Nanobody substitutions against a clostridial PadR family regulator

A tryptophan on one of the target's helices is the landmark of this binding site, with a leucine and an alanine beside it and charged side chains farther out. The target is a PadR family transcriptional regulator from Clostridia, possibly a single domain of it, and the binder is a 112-residue nanobody. All structures and outcomes described here come from computation, and none has been checked by experiment.

Target sequence: MDHGSGHRHGDCKCAGAPMERFVQPCLLLLLHRQSTHGYDLIHSLEEFGFTDNEADPGTVYRNLRRMEEEGLVSSRWETGGGGPAKRLYRLTPEGEELLHAWAESVEHNKQRLENFLSRYRREFNTGG

Starting nanobody: EVQLVESGGGLVQAGGSLRLSCVASGIIDDNDYLAWYRQPPGNERDWVATIFNSFKKYADSVKGRFTVSRDNAKNTLYLQMNSLEPEDTATYYCWDYFNDIWGQGTLVTVSS

The two are predicted to dock like this:
């Protein structure tokens, strides 16, 4: 009997994805709601349950840079109020298209996980 | 572990065409987020194209000339490059977002 695999639940297709890959779709979702400054995006990601290591400022700004390069978000400098200039990010139409593609992916993964749990419950006779 | 191997690069005259392939060592499907990047000589790596489920997007510099696609039965990502220009000269890489894995690259040289 093999007790040792700490990664049997970590199979890419079965156990779900590392939270780090979800930084991008969560940023797209937040920007769909409203245009937002980078600092506020970092704060809002913490509310999705990311750890500090998963959604640190470096990771978030690296994702924003990549998304802007790919035309998924755009930004402009916002001045006023007497403070330093801040970048305001907004979702582009192509970014919204990608957000819908992410929703398809997340739904697919959710259904695979629910299929596993349904089979588990039948094996251990917990729901009937 | 997924590994990516590009092929199909070479020397081509301006106006010509090439198809690049990126073969994955593991199973890929529509839910994999895959991209092509290129690195011109002496320059930074630039994004070229992305494919993920129903989503495809291209850099402005290649739009209308390049087409990204995949064949899941062959675990292969493709980049069809038409109407090539000398500015398309670069090493082309495929990238797997979820695993953060790059291929070794394949060199495309477009002569005038």
């Amino acid at each position: 009997m093999d007790h040792g695999s700490g990664h049997r639940h970590g199979d890419c297709k079965c156990a779900g994805a590392p939270m780090e890959r979800f930084v991008q779709p969560c940023l797209l979702l937040l920007l769909h709601r409203q245009s937002t400054h980078g600092y506020d995006l970092i704060h809002s990601l913490e509310e999705f349950g990311f750890t500090d290591n998963e959604a640190d400022p470096g990771t978030v700004y690296r994702n924003l840079r990549r998304m802007e390069e790919e035309g998924l978000v755009s930004s402009r400098w916002e001045t006023g109020g007497g403070g330093p200039a801040k970048r305001l990010y907004r979702l582009t139409p192509e970014g919204e298209e990608l957000l819908h593609a992410w929703a398809e992916s997340v739904e697919h993964n959710k259904q695979r996980l629910e299929n596993f749990l349904s089979r588990y419950r039948r094996e251990f006779n917990t729901g009937g | 572990e997924v590994q990516l191997v590009e092929s199909g690069g070479g020397l081509v005259q301006a106006g010509g065409s090439l198809r690049l392939s990126c073969v994955a060592s593991g199973i890929i499907d529509d839910n994999d987020y895959l991209a092509w990047y290129r690195q011109p000589p002496g320059n930074e790596r630039d994004w070229v194209a992305t494919i993920f489920n129903s989503f495809k997007k291209y850099a402005d510099s290649v739009k209308g000339r390049f087409t990204v696609s995949r064949d899941n039965a062959k675990n292969t990502l493709y980049l069809q490059m038409n109407s090539l220009e000398p500015e398309d000269t670069a090493t082309y890489y495929c990238w797997d977002y979820f695993n953060d894995i790059w291929g070794q690259g394949t060199l495309v040289t477009v002569s005038s």

Residues are numbered sequentially along each chain, without an antibody numbering scheme. The tryptophan is target W102, and in the starting model it is surrounded by binder Y33 from CDR1, F52 from CDR2, and Y97 and F98 from CDR3. Each mutant is compared with the parent, meaning the best design up to that point.

Mutant 1. N53R, in CDR2, is expected to enhance affinity. The original asparagine makes a hydrogen bond to the backbone of target A101. Arginine gives that up, lies along target A101, E104 and S105, and forms a salt bridge with E104. A long side chain with a positive tip probably suits this spot because it can cover the helix surface and still reach the acid. This mutant becomes the parent.

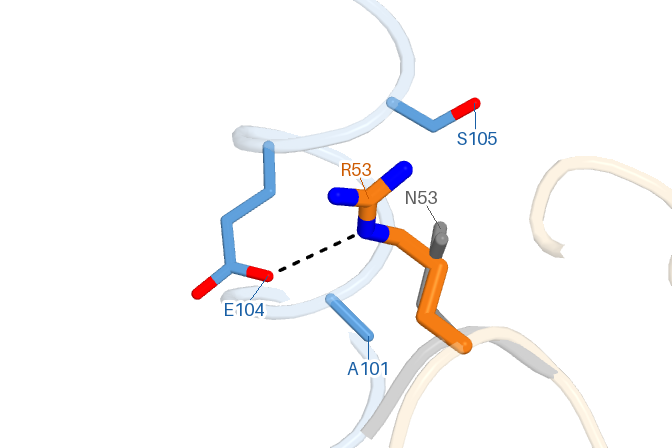
N53R beside target A101, E104 and S105, with the old side chain in gray, the new one in orange and target residues in blue. In every panel, a dashed line is a polar contact in that particular model; the text counts only contacts that most of the models share.

Mutant 2. F52L, also in CDR2, is predicted to be neutral. Phenylalanine rests against target L98, A101, W102 and S105. Leucine keeps the hydrophobic partners and loses only the serine, which gains a backbone hydrogen bond with binder N31. The patch apparently does not require an aromatic ring. The parent is unchanged.

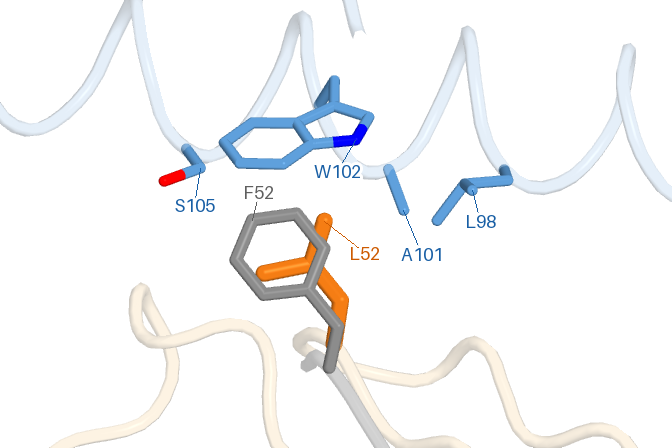
F52L with target L98, A101, W102 and S105.

Mutant 3. With N31D, in CDR1, predicted affinity stays about level. Asparagine touches target S105 and hydrogen-bonds to it. The similarly shaped aspartate does the same and adds a hydrogen bond to target H108. That extra bond brings no clear gain, and the substitution is not kept.

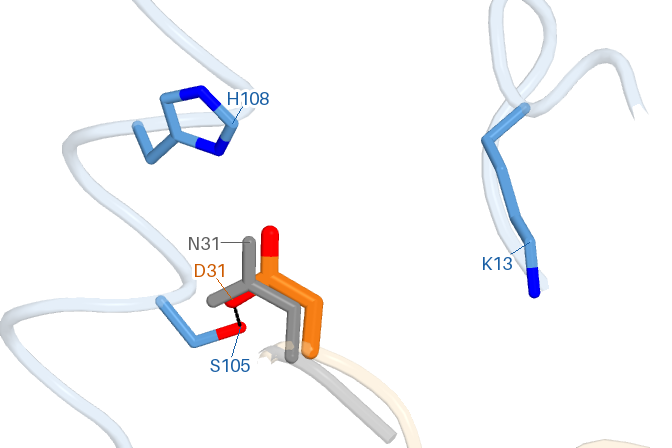
N31D with target K13, S105 and H108.

Mutant 4. I27V leaves the modelled interface essentially as it was. Neither isoleucine nor valine at this CDR1 position makes a lasting contact with the target, so removing a methyl group has little to disturb. The parent still carries only N53R.

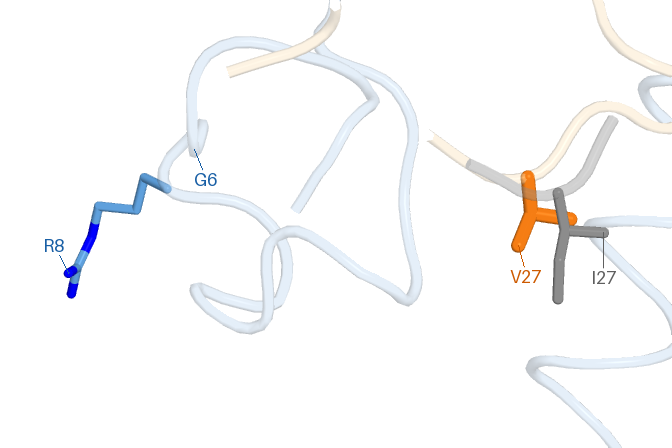
I27V with target G6 and R8.

Mutant 5. N31D/F52L is predicted to be beneficial. Binder L52 again covers target L98, A101 and W102, while D31 now lies against both S105 and H108, hydrogen-bonds to each, and makes a backbone hydrogen bond with S105. Elsewhere, binder D29 gains a salt bridge with target R112, and binder Y33 and Y97 gain hydrogen bonds to target Q24, the latter to its backbone. Each substitution was neutral alone, so the benefit belongs to the pair. Perhaps the smaller leucine lets CDR1 settle against the helix, where aspartate can engage more fully. Both are carried forward.

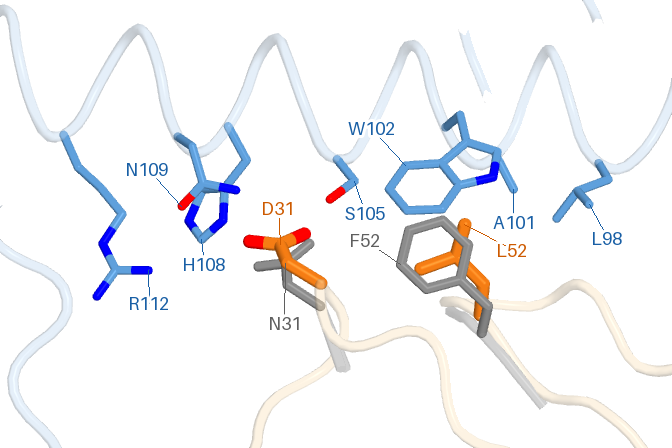
N31D/F52L with target L98, A101, W102, S105, H108, N109 and R112.

Mutant 6. Predicted affinity falls sharply with G26S/L52V. Position 26, in CDR1, has no persistent target contact before or after. At 52, valine only grazes target L98 and no longer reaches A101 or W102. Binder D31 loses its hydrogen bond to target H108 and its backbone bond with S105, and D29 loses target R112. New hydrogen bonds from binder R53 to target H108 and from binder Y97 to target N63 do not make up for this. Valine is probably too short for the patch, although replacing the flexible glycine could also disturb the loop. The pair is discarded.

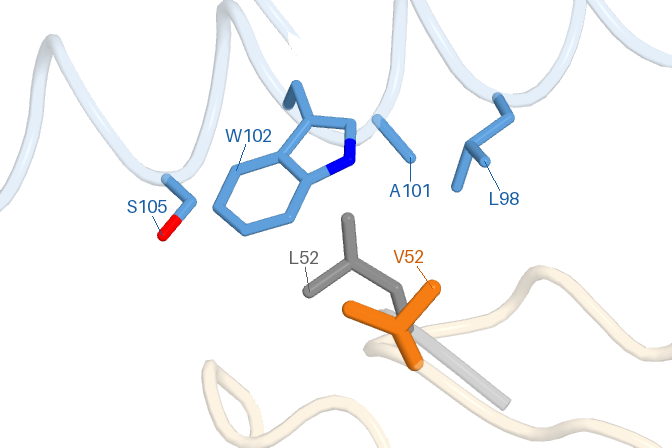
L52V with target L98, A101, W102 and S105.

Mutant 7. D31N/F98D has no appreciable effect on predicted affinity. Asparagine at 31 stays against target S105 and H108, but of the hydrogen bonds it retains only the backbone one with S105. In CDR3, F98 had touched target R21 and W102, with a backbone hydrogen bond to R21. Aspartate leaves the tryptophan and forms a salt bridge with the arginine, while binder Y97 loses contact with target R66. The new charge pair may offset these losses, and the parent stays.

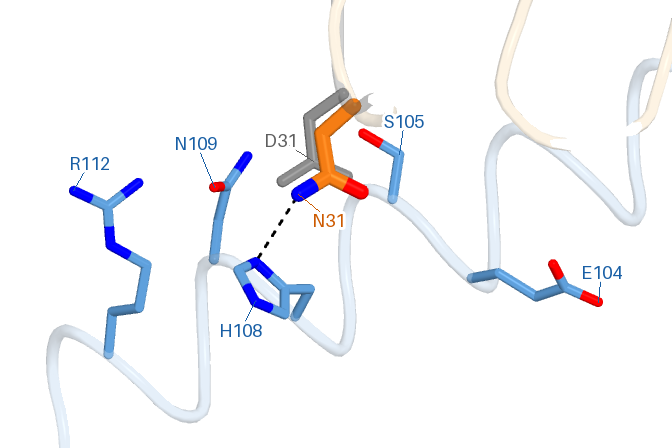
D31N with target E104, S105, H108, N109 and R112.

Mutant 8. The reversion R53N is expected to reduce affinity. Asparagine hydrogen-bonds to target S105 and the backbone of A101, and still touches E104, but cannot form a salt bridge with it. Binder D31 also loses its backbone bond with target S105, Y33 its bond to target Q24, and K57 its contact with target E70. Arginine is thus preferred in both backgrounds tested, plausibly for its charge, and R53 is retained.

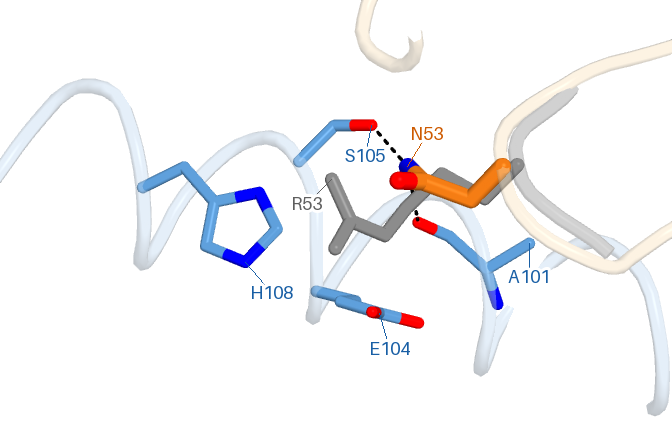
R53N with target A101, E104, S105 and H108.

Mutant 9. D29N, in CDR1, is predicted to be neutral. The salt bridge to target R112 disappears, and asparagine merely brushes that arginine. Charge pairs at the edge of an interface compete with water and often contribute little, which may be the case here. The parent keeps D29.

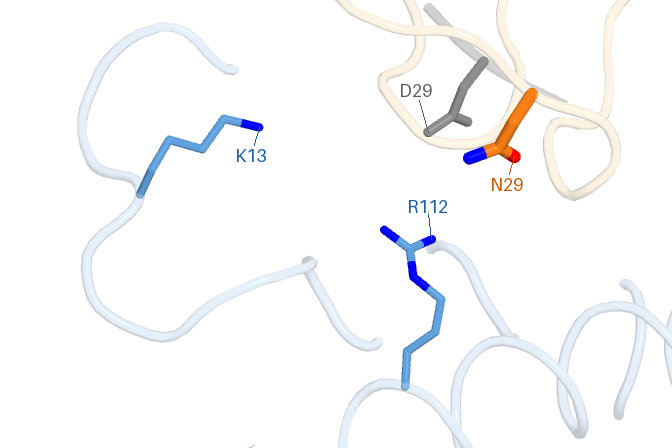
D29N with target K13 and R112.

Mutant 10. The modelled interface neither improves nor deteriorates with Y33N/W95D. Binder Y33 had hydrogen-bonded to target Q24 and E70 and rested against Q24, L98 and W102. Asparagine keeps only the Q24 bond and the W102 contact. In CDR3, aspartate replaces the tryptophan's contact with target R66 by a salt bridge, and neighbouring D96 pairs with target R21. Binder Y97 moves from target R21 to E70, which binder K57 no longer touches. Better charge matching seems to balance the lost aromatic surface, and neither substitution is kept.

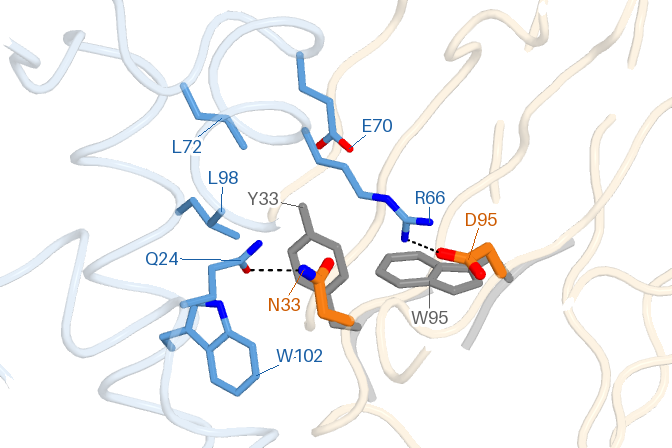
Y33N/W95D with target Q24, R66, E70, L72, L98 and W102.

Mutant 11. Y33F/L52V is predicted to be strongly deleterious. The model cannot place this nanobody reliably on the target, so there are no new contacts to interpret. Phenylalanine lacks the hydroxyl that lets tyrosine bond to target Q24 and E70, and valine shortens the side chain facing the hydrophobic patch. L52V is shared with mutant 6, which makes it a suspect, but it is never tested alone. The parent is unchanged.

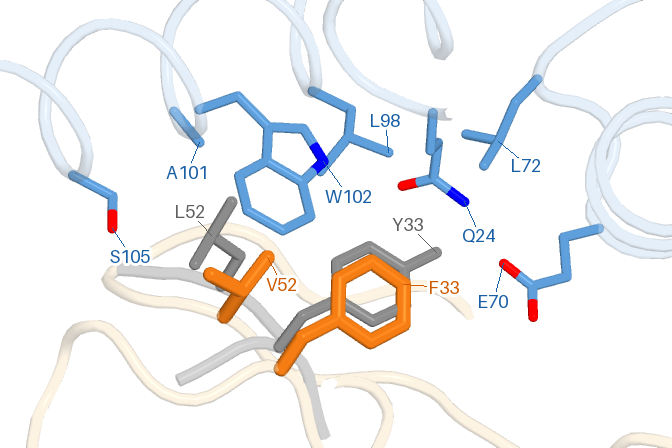
Y33F/L52V with target Q24, E70, L72, L98, A101, W102 and S105.

Mutant 12. For I27L/N99V, predicted affinity is about that of the parent. Binder I27 only skims target K13, and N99, in CDR3, only skims target R21. Neither replacement holds a contact, so little is at stake locally. The hydrogen bond from binder Y33 to target Q24 also goes, at no evident cost. Neither substitution is adopted.

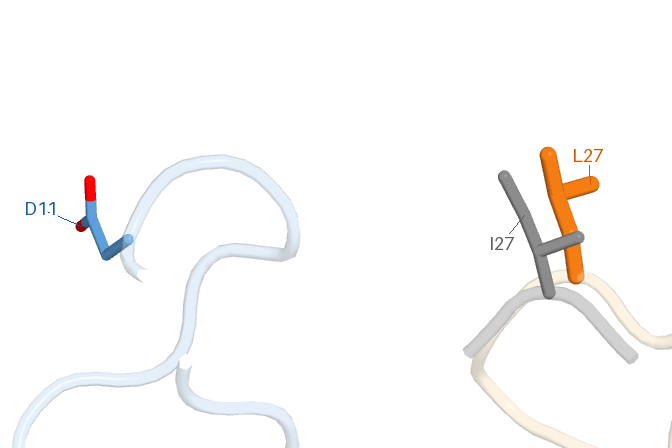
I27L with target D11.

Mutant 13. With Y33K/N99F, the modelled interface improves. Lysine keeps the hydrogen bond to target Q24 and the contacts with Q24 and W102, gives up L98, and turns the hydrogen bond with target E70 into a salt bridge. Its hydrocarbon stem and charged tip appear well suited to a spot between a tryptophan and a glutamate. Binder F99 reaches target H9, and the adjacent D100 gains salt bridges with target R62 and R66. Lost are the hydrogen bonds from binder T50 to target E70 and from the D31 side chain to target S105, along with Y97's contact with target R66. The gain could come from either substitution or both, and the pair enters the parent.

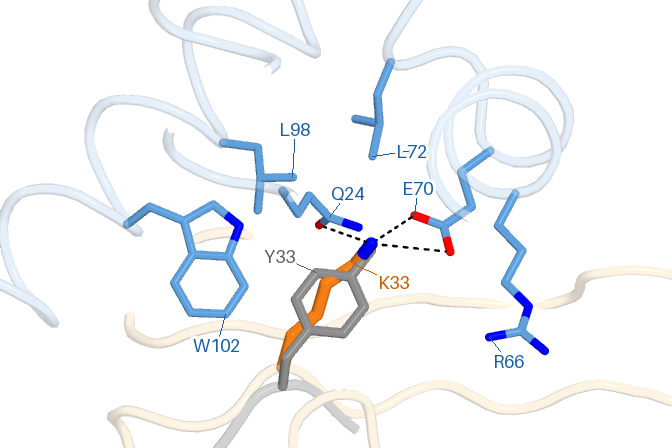
Y33K with target Q24, R66, E70, L72, L98 and W102.

Mutant 14. L52D/Y97S is expected to reduce affinity severely. In the parent, binder Y97 lies against target R21, Q24 and W102 and hydrogen-bonds to the backbone of E20, R21 and Q24. Serine maintains none of this. Aspartate at 52 brings a charge to the hydrophobic patch and touches only target L98. The nanobody shifts on the target, and binder D31 loses its grip on S105 and H108. Either substitution could plausibly do harm, and both are dropped.

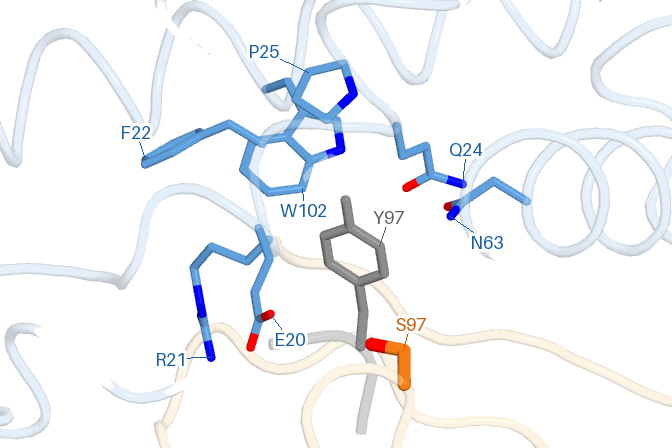
Y97S with target E20, R21, F22, Q24, P25, N63 and W102.

Mutant 15. The modelled interface deteriorates with L52Y/F55W, both in CDR2. Tyrosine keeps the leucine's contacts and adds a hydrogen bond to target S105. Tryptophan, like F55, touches target L72 and L98, and it now reaches E94 and hydrogen-bonds to E97. Binder T50 and W47 gain contacts with target E70 and E69, respectively. Binder D31, however, trades its close fit with S105, its backbone bond there and its H108 bond for a side-chain bond to S105. The added bulk may crowd CDR1 away from the helix, though the two substitutions cannot be separated. The parent stands.

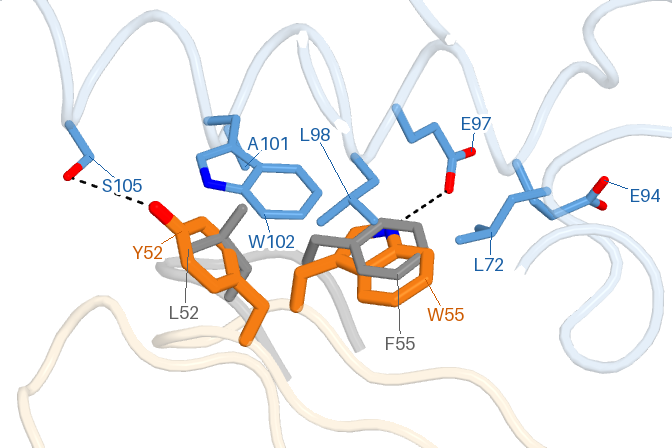
L52Y/F55W with target L72, E94, E97, L98, A101, W102 and S105.

Mutant 16. Y97Q lowers predicted affinity. Glutamine still touches target W102 but loses the tyrosine's other contacts, including its hydrogen bonds to the backbone of E20, R21 and Q24. Binder K33 fits less closely against target Q24, and F98 leaves W102 for target K13 and A17, while T50 regains its bond to target E70. This single substitution shows that the model prefers tyrosine here, probably because the rigid ring both fills space and positions the hydroxyl. Y97 is retained.

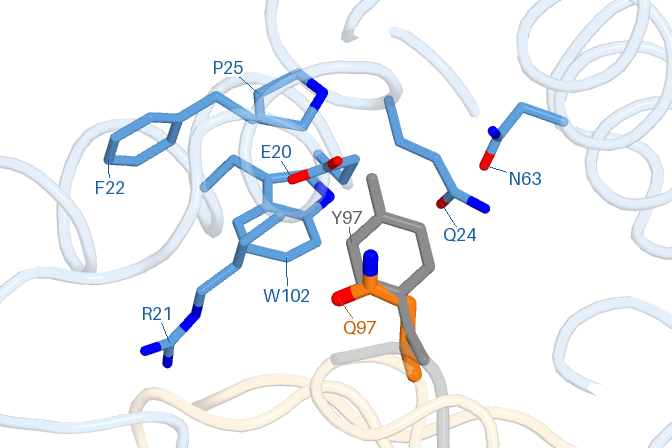
Y97Q with target E20, R21, F22, Q24, P25, N63 and W102.

The best design overall is mutant 13, which carries N31D/Y33K/F52L/N53R/N99F. Its interface is modelled with confidence, and its predicted affinity is far above that of the starting nanobody.

Final nanobody: EVQLVESGGGLVQAGGSLRLSCVASGIIDDDDKLAWYRQPPGNERDWVATILRSFKKYADSVKGRFTVSRDNAKNTLYLQMNSLEPEDTATYYCWDYFFDIWGQGTLVTVSS

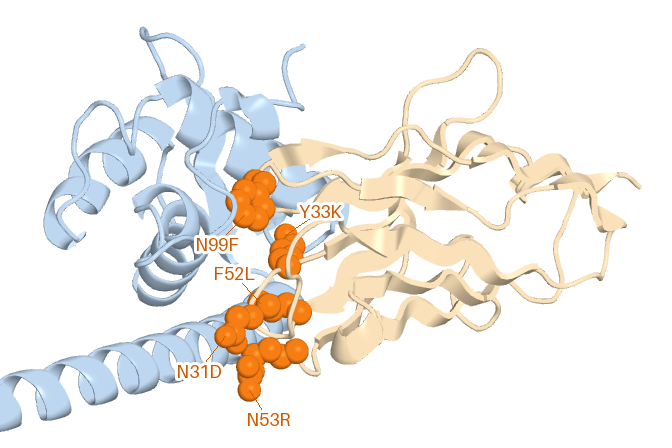
The final complex, with the target in pale blue, the binder in pale orange and the side chains that differ from the start as orange spheres.

The predictions favor a binder that covers the hydrophobic patch of target L98, A101 and W102. Leucine or phenylalanine serves at binder position 52, with leucine preferred once D31 is present to engage target S105 and H108. Binder F55 extends this cover toward target L72. Tyrosine at 97 links W102 to the target backbone around R21 and Q24, and has direct support from a single substitution.

Around this core, the models favor complementary charges. The clearest case is binder R53 against target E104. Binder K33 against target E70 and D100 against target R62 and R66 fit the same pattern, although their evidence comes from Y33K and N99F together. Conservative changes at binder 27 and 29 matter little, and aspartate at 95 or 98, facing a target arginine, is tolerated in the combinations tried.

The predictions argue against asparagine at 53 and glutamine at 97. With less certainty, since each was tested in a pair, they also disfavor valine or aspartate at 52, serine at 97, and larger rings at 52 and 55 together. An added hydrogen bond is no guarantee of higher predicted affinity, especially when neighbouring contacts are lost.